Q: The target is a putative C-type lectin from Clostridium, and the binder is a nanobody.

Target sequence: MDEILRVAKKIKELEECGEIRLVYRDDIGANAFVMSNLDKYVIVVNSSLSYEQQIKEIWHEAKHICSHLNTDYSLKEAEDEANSFADKAINFVRSHNYEF

Starting design: QVQLQESGGGLVQPGSSLRLSCAASGFDFSKSNMHWVRQAPGKGPEWVSIIRAEQGITNYATSVKGRFSISRDNPSKTLYLQMNSLRPEDSAVYYCARERGGILTALSGSNFDYRGQGTQVTVSS

This is the structural model for those sequences.
């Protein structure tokens, strides 16, 4: 929970400063990825994924932005942590698209 | 003040088409992700479709894919749902809903921060 809140707050701060955005593409060979330059970010999401998978991938890449870029994490450690984080985040919010 | 108002519902026969409209005001419609959600009597809400502000990317629930089409007209601040090949199980109150802002889902509850009052669609022979 605290990590979900920390990541959400960080991403909101980047959005408010104009330092992050989403782009959807159907010609990428991955589910999603992040591009970064001088602390500005673009999350690129595969537009062919289901809606729920797109949301999960966005949380996955957000974890990388907040925790893994410019660190000494191994690739395996970073991906394992981002996958575990995204699973928890989507379970936390999984019904929100369907409730009022 | 954010307002969403759905219209275009009605009583139709199976196989018919309807086009729902949602008039939006009080916010920057062109920058908002918009959804259709429906609720049949005695059931929980069922997500139907999204159209994103960015690139106009759409997604659909499997139960409606191929039959329903979501669209938007940013100059008129209007969201649409074209419903073709209607079935009795499509009977519900249909709501347009604004996605809570941000790249990530808000943590204080629903992904939606506003919805309209809904429009009734009844598919019956």
């Amino acid at each position: 929970m605290d990590e979900i809140l920390r990541v959400a707050k960080k991403i909101k701060e980047l959005e408010e400063c104009g330092e992050i955005r989403l782009v959807y593409r159907d010609d990428i060979g991955a589910n999603a990825f992040v591009m970064s330059n001088l602390d500005k970010y673009v999350i690129v999401v595969n537009s062919s994924l289901s809606y729920e998978q797109q949301i999960k991938e966005i949380w996955h890449e957000a974890k990388h932005i907040c925790s893994h870029l410019n660190t000494d994490y191994s690739l395996k450690e970073a991906e394992d942590e981002a996958n575990s984080f995204a699973d928890k985040a989507i379970n936390f919010v999984r019904s929100h698209n369907y409730e009022f | 003040q954010v307002q969403l108002q759905e219209s275009g519902g009605g009583l139709v026969q199976p196989g018919s088409s309807l086009r729902l409209s949602c008039a939006a005001s009080g916010f920057d419609f062109s920058k908002s992700n918009m959804h259709w959600v429906r609720q049949a009597p005695g059931k929980g809400p069922e997500w139907v479709s999204i159209i994103r502000a960015e690139q106009g990317i759409t997604n659909y629930a499997t139960s409606v894919k191929g039959r329903f089409s979501i669209s938007r007209d940013n100059p008129s601040k209007t969201l649409y749902l074209q419903m073709n090949s209607l079935r009795p199980e499509d009977s519900a109150v249909y709501y347009c809903a604004r996605e809570r802002g941000g790249i990530l889902t808000a943590l204080s509850g629903s992904n939606f921060d506003y919805r309209g009052q809904g429009t009734q669609v009844t598919v019956s022979s």

How does this design sit on the target?

A: All structures and outcomes here are computed estimates of the interface, with no experiment behind them. Numbering is sequential along each chain, not an antibody scheme.

The binder's CDR3 loop lays I103, L104 and L107 against a largely hydrophobic surface that includes target I11, I58 and W59. Its CDR2 loop meets target Y24, Y51 and Q54, while binder V37, P45, F112 and R115 gather around target F100.

Q: What does the first trial, F to Y at position 112, do?

A: Predicted affinity is about the same, so the start remains the running best. Either ring rests against target F100, and the hydroxyl adds no contact. Binder S110 loses its hydrogen bond to the backbone of target E99.

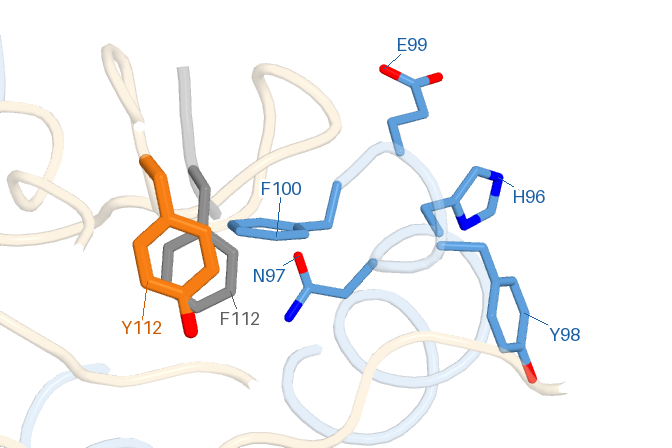
F to Y at position 112, with the old side chain gray, the new one orange and target residues, including E99 and F100, blue. Throughout, dashed lines are the polar contacts of just the one model drawn; the description keeps to bonds found in a majority of the models.

Q: And L to D at position 104?

A: The predicted effect is negative, and leucine stays. It touches target V7, I11, I58, W59 and A62, whereas the aspartate variant cannot be placed reliably. Burying a charge among these nonpolar residues is probably costly.

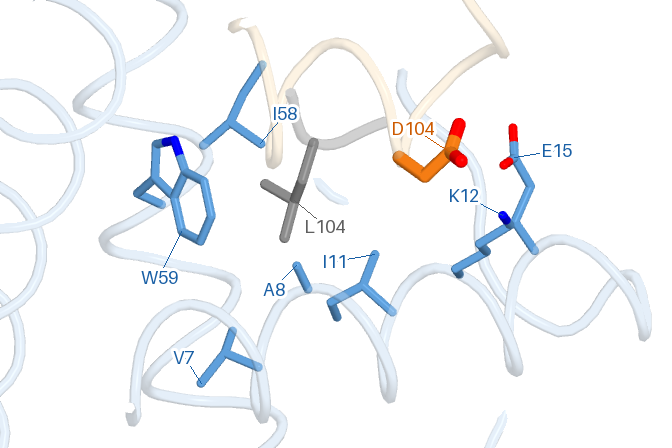
L to D at position 104, near target I11, I58 and W59.

Q: What about T to I at position 105?

A: It ranks about level and is not kept. Isoleucine preserves threonine's contact with target V93 and also reaches I55, but the extra hydrophobic contact brings no evident benefit.

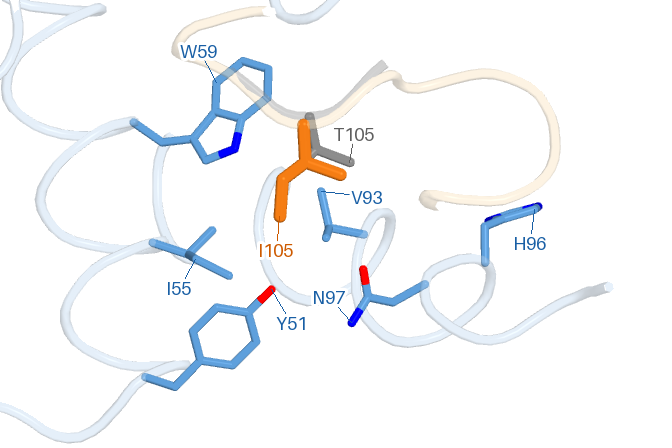
T to I at position 105, with target I55 and V93.

Q: How does L to I at position 107 fare?

A: The predicted effect is neutral, leaving the running best unchanged. Leucine meets target I4, L5, A8, W59 and F92; isoleucine retains only A8 and W59. The site seems to tolerate either hydrophobic shape.

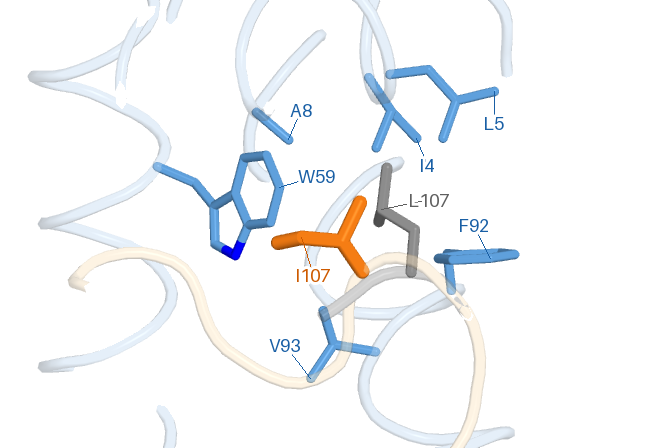
L to I at position 107, beside target A8, W59 and F92.

Q: What happens with I to W at position 50?

A: This swap ranks worse and is dropped. Isoleucine sits against target Y51, while tryptophan leaves the binder's placement uncertain. Its large ring may not fit there.

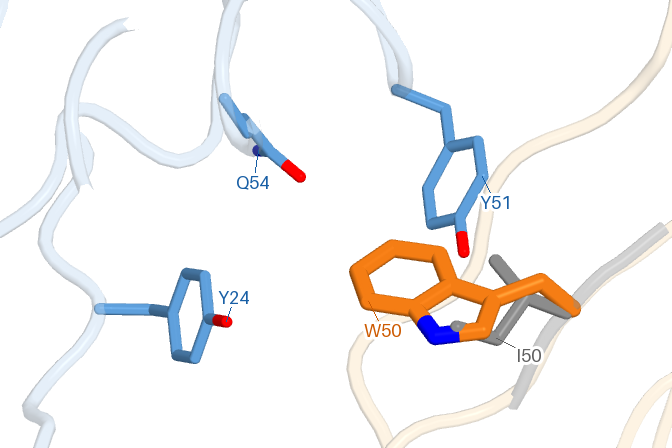
I to W at position 50, with the variant laid onto the earlier pose near target Y24, Y51 and Q54.

Q: And E to R at position 54?

A: Predicted affinity hardly moves, so glutamate stays. It only grazes target L22, and arginine brings a positive charge close to target R21. Any repulsion apparently matters little in this design.

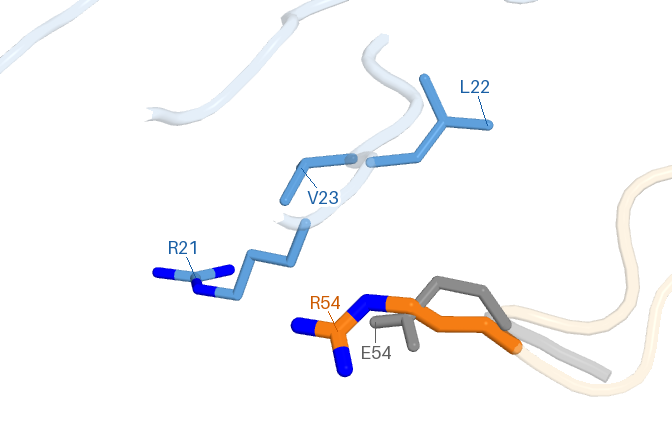
E to R at position 54, alongside target R21 and L22.

Q: What about S to L at position 108 together with S to Y at position 110?

A: The pair is predicted to stabilize the complex and becomes the running best. Position 108, previously without a stable contact, now brushes target W59 and V93. Position 110 leaves target E99 to lie against Y51 and hydrogen-bond to E52, which suits tyrosine's ring and hydroxyl.

The pose also shifts. Binder N59 gains a hydrogen bond to target Q54, and binder L107 reaches target I11 and I58, while binder Q55 and L104 let go of target Y24 and I11, respectively. Neither swap can take the credit alone.

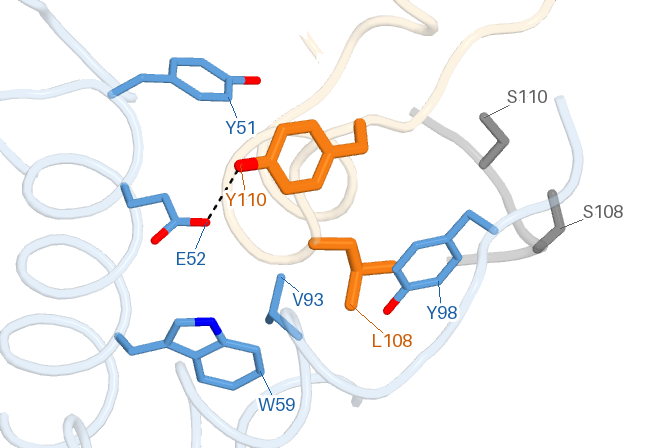
S to L at position 108 and S to Y at position 110, with the old binder laid onto the new pose near target Y51, E52, W59 and V93.

Q: From there, what does R to L at position 52 do?

A: Predicted affinity decreases, and arginine is retained. Leucine still touches target Y24 but cannot hydrogen-bond to target Q54. The bonds from binder N59 to target Q54 and binder Y110 to target E52 also disappear, suggesting that arginine supports a wider polar network.

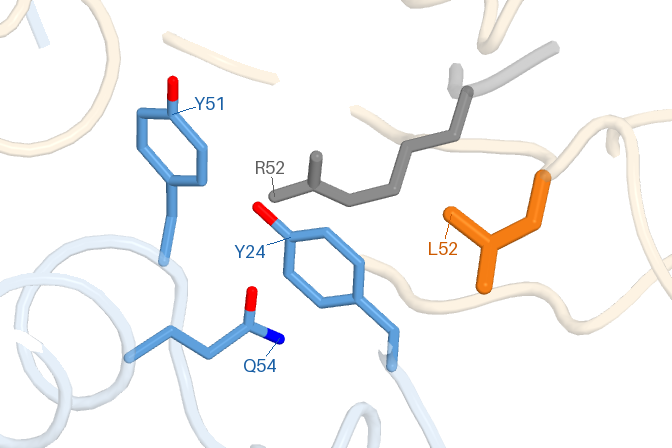
R to L at position 52, with target Y24, Y51 and Q54.

Q: How about T to S at position 105?

A: Predicted affinity increases greatly, making this the running best. In the current pose neither residue has a lasting target contact, so direct contacts don't explain the gain. A salt bridge appears between binder E54 and target R25; removing threonine's methyl group may let the binder settle differently.

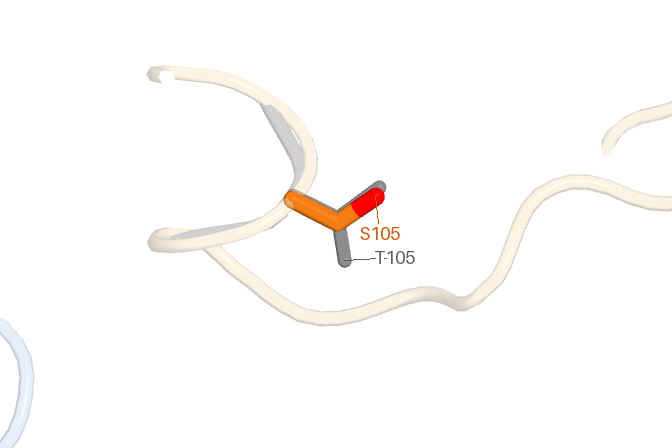
T to S at position 105, with no target residue close enough to draw.

Q: And A to I at position 106?

A: The variant ranks worse and is set aside. Alanine lightly touches target L22, Y24, I55 and I58, while isoleucine presses on I55 alone. Neighboring CDR3 residues gain contacts, but the salt bridge goes, and binder P45 and I57 part from target F100 and S47. The added bulk may displace the binder.

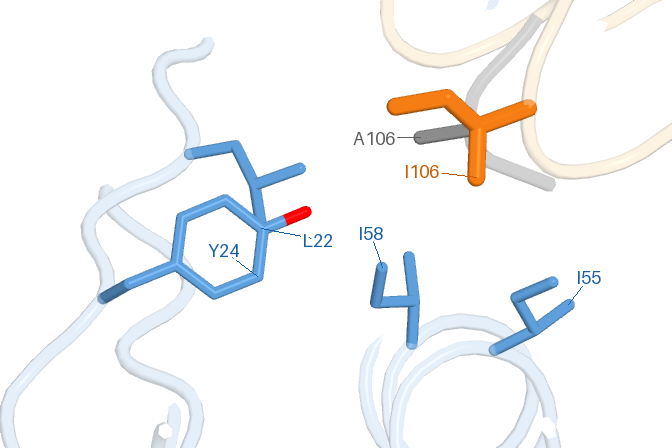
A to I at position 106, among target L22, Y24, I55 and I58.

Q: What comes of R to Y at position 52?

A: The predicted effect is strongly negative, so arginine stays. Tyrosine keeps the contact with target Y24 and the hydrogen bond to target Q54, but not the hydrogen bond to Y24. The salt bridge is lost, as is binder N59's bond to target Q54, which leucine also disrupts. Arginine may suit the surrounding network better than either replacement.

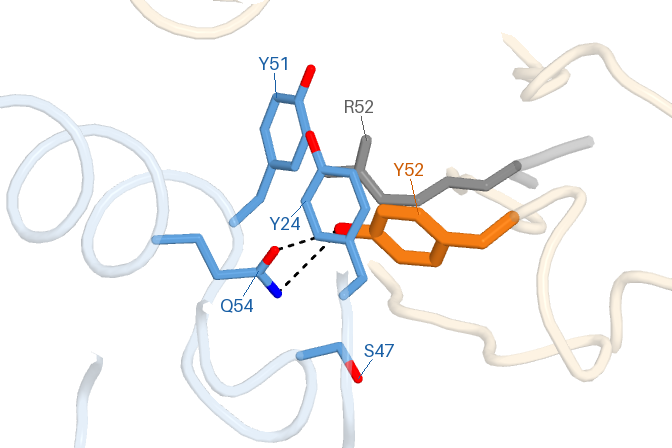
R to Y at position 52, near target Y24 and Q54.

Q: What about G to N at position 109 with Y to F at position 110?

A: Together they rank far worse and are not kept. Glycine skims target Y51, I55, V93 and N97, whereas asparagine leans on V93. Phenylalanine holds on to target Y51 but loses Y98 and, lacking a hydroxyl, the hydrogen bond to E52. The salt bridge goes too. Either crowding or the missing hydroxyl could be responsible.

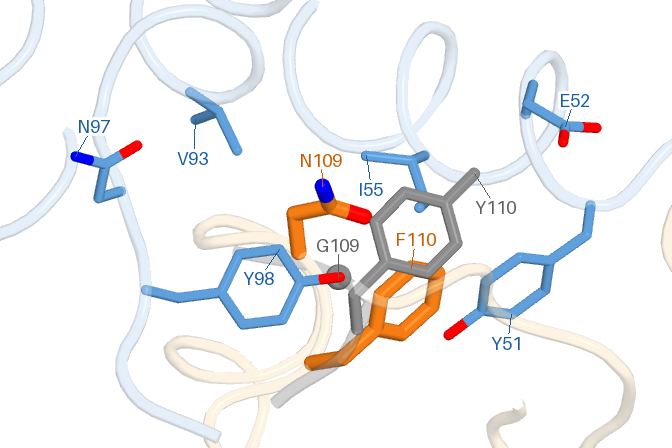
G to N at position 109 and Y to F at position 110, with target Y51, E52 and V93.

Q: How does L to G at position 108 fare?

A: Predicted affinity decreases sharply, so leucine remains. In the running best it rests on target N97, while glycine finds no stable partner. Binder Q55 regains target Y24, but the salt bridge is lost. Leucine may both supply contact and restrain the loop.

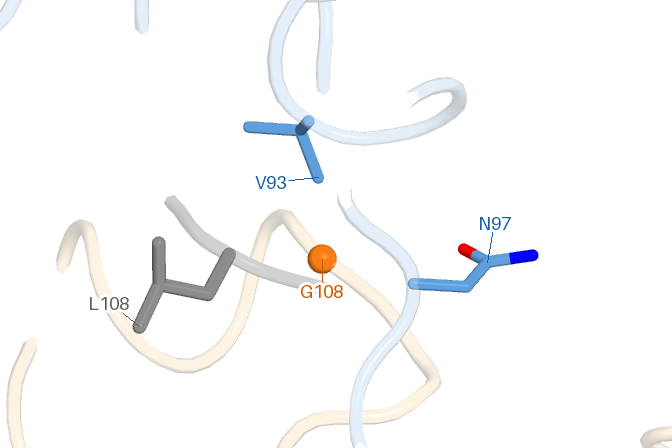
L to G at position 108, beside target V93 and N97.

Q: And G to L at both positions 102 and 109?

A: These swaps are predicted to destabilize the complex greatly, and both glycines stay. Binder L102 makes fuller contact with target E15, but L109 loses glycine's light contacts, and the salt bridge again disappears. The loop may need glycine's small size or flexibility, though neither position is tested alone.

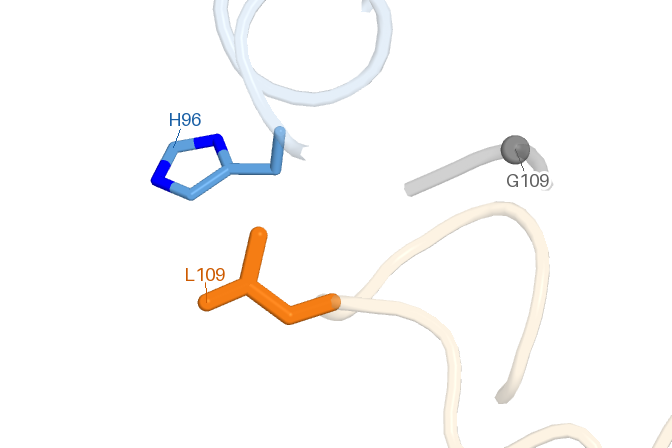
G to L at position 109, with the old binder laid onto the new pose near target H96.

Q: What does G to P at position 101 do?

A: The predicted effect is positive, and this becomes the running best. Neither residue holds a target contact. Binder L104 gains target A8 and K12, while binder R52 loses its bond to target Q54 and binder I103 leaves target R21. Proline may stiffen CDR3 in a useful shape, but the contacts don't establish that.

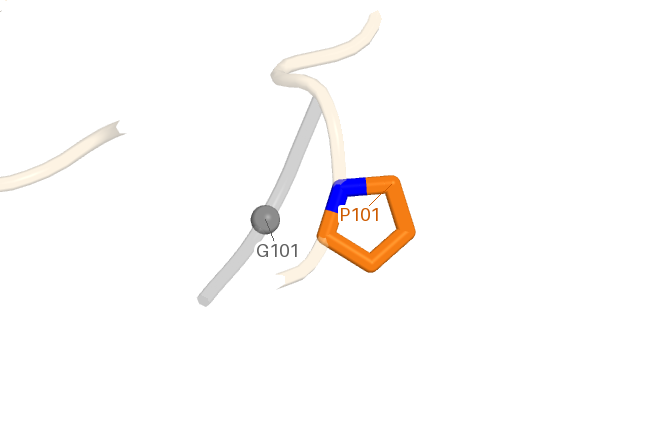
G to P at position 101, with no target residue near enough to show.

Q: How about H to I at position 35 with I to H at position 103?

A: This pair ranks far worse, leaving the running best unchanged. Binder H35, in CDR1, only grazes target Y51, while binder I103 nestles against target I11, E15, I20 and L22 and hydrogen-bonds to E15 through its own backbone. The variant has no dependable placement, so its contacts are unknown. The more polar histidine may suit that largely hydrophobic patch poorly, but either swap could be responsible.

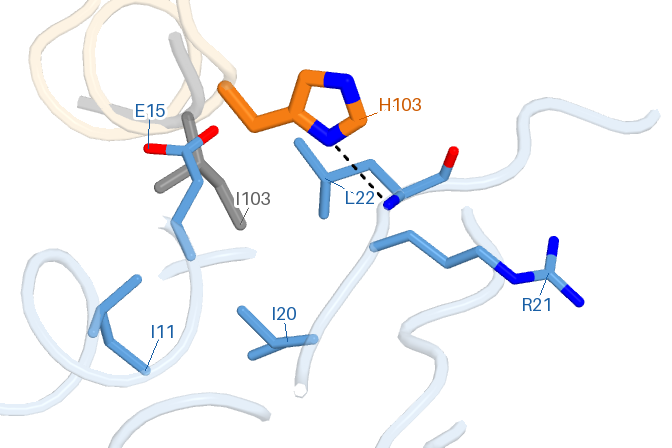
I to H at position 103, among target I11, E15, I20 and L22.

Q: Which design is best overall?

A: It carries G to P at position 101, T to S at 105, S to L at 108 and S to Y at 110. It ranks far better than the start, and its interface is predicted with confidence.

Final design: QVQLQESGGGLVQPGSSLRLSCAASGFDFSKSNMHWVRQAPGKGPEWVSIIRAEQGITNYATSVKGRFSISRDNPSKTLYLQMNSLRPEDSAVYYCARERPGILSALLGYNFDYRGQGTQVTVSS

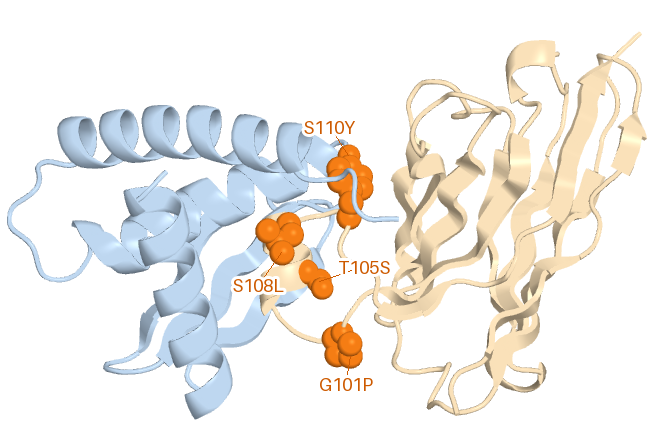
The whole final complex, with the target pale blue, the binder pale orange and side chains that differ from the start as orange spheres.

Q: What does this target want from a binder?

A: The predictions favor hydrophobic side chains at binder positions 103, 104 and 107, against the target helices around A8, I11, I58 and W59. They also favor leucine at 108, alongside a tyrosine at 110 that spans target Y51 and E52. Binder P101 and S105 seem to help indirectly, perhaps through loop shape.

In CDR2, the favored arrangement has binder R52 hydrogen-bonding to target Y24, and binder N59 to target Q54 and the L49 backbone. Binder W47 and I50 give target Y51 a nonpolar surface, while framework residues and an aromatic ring at 112 surround target F100.

The predictions argue against aspartate at 104, added bulk at 50 or 106, leucine or tyrosine at 52, and glycine at 108.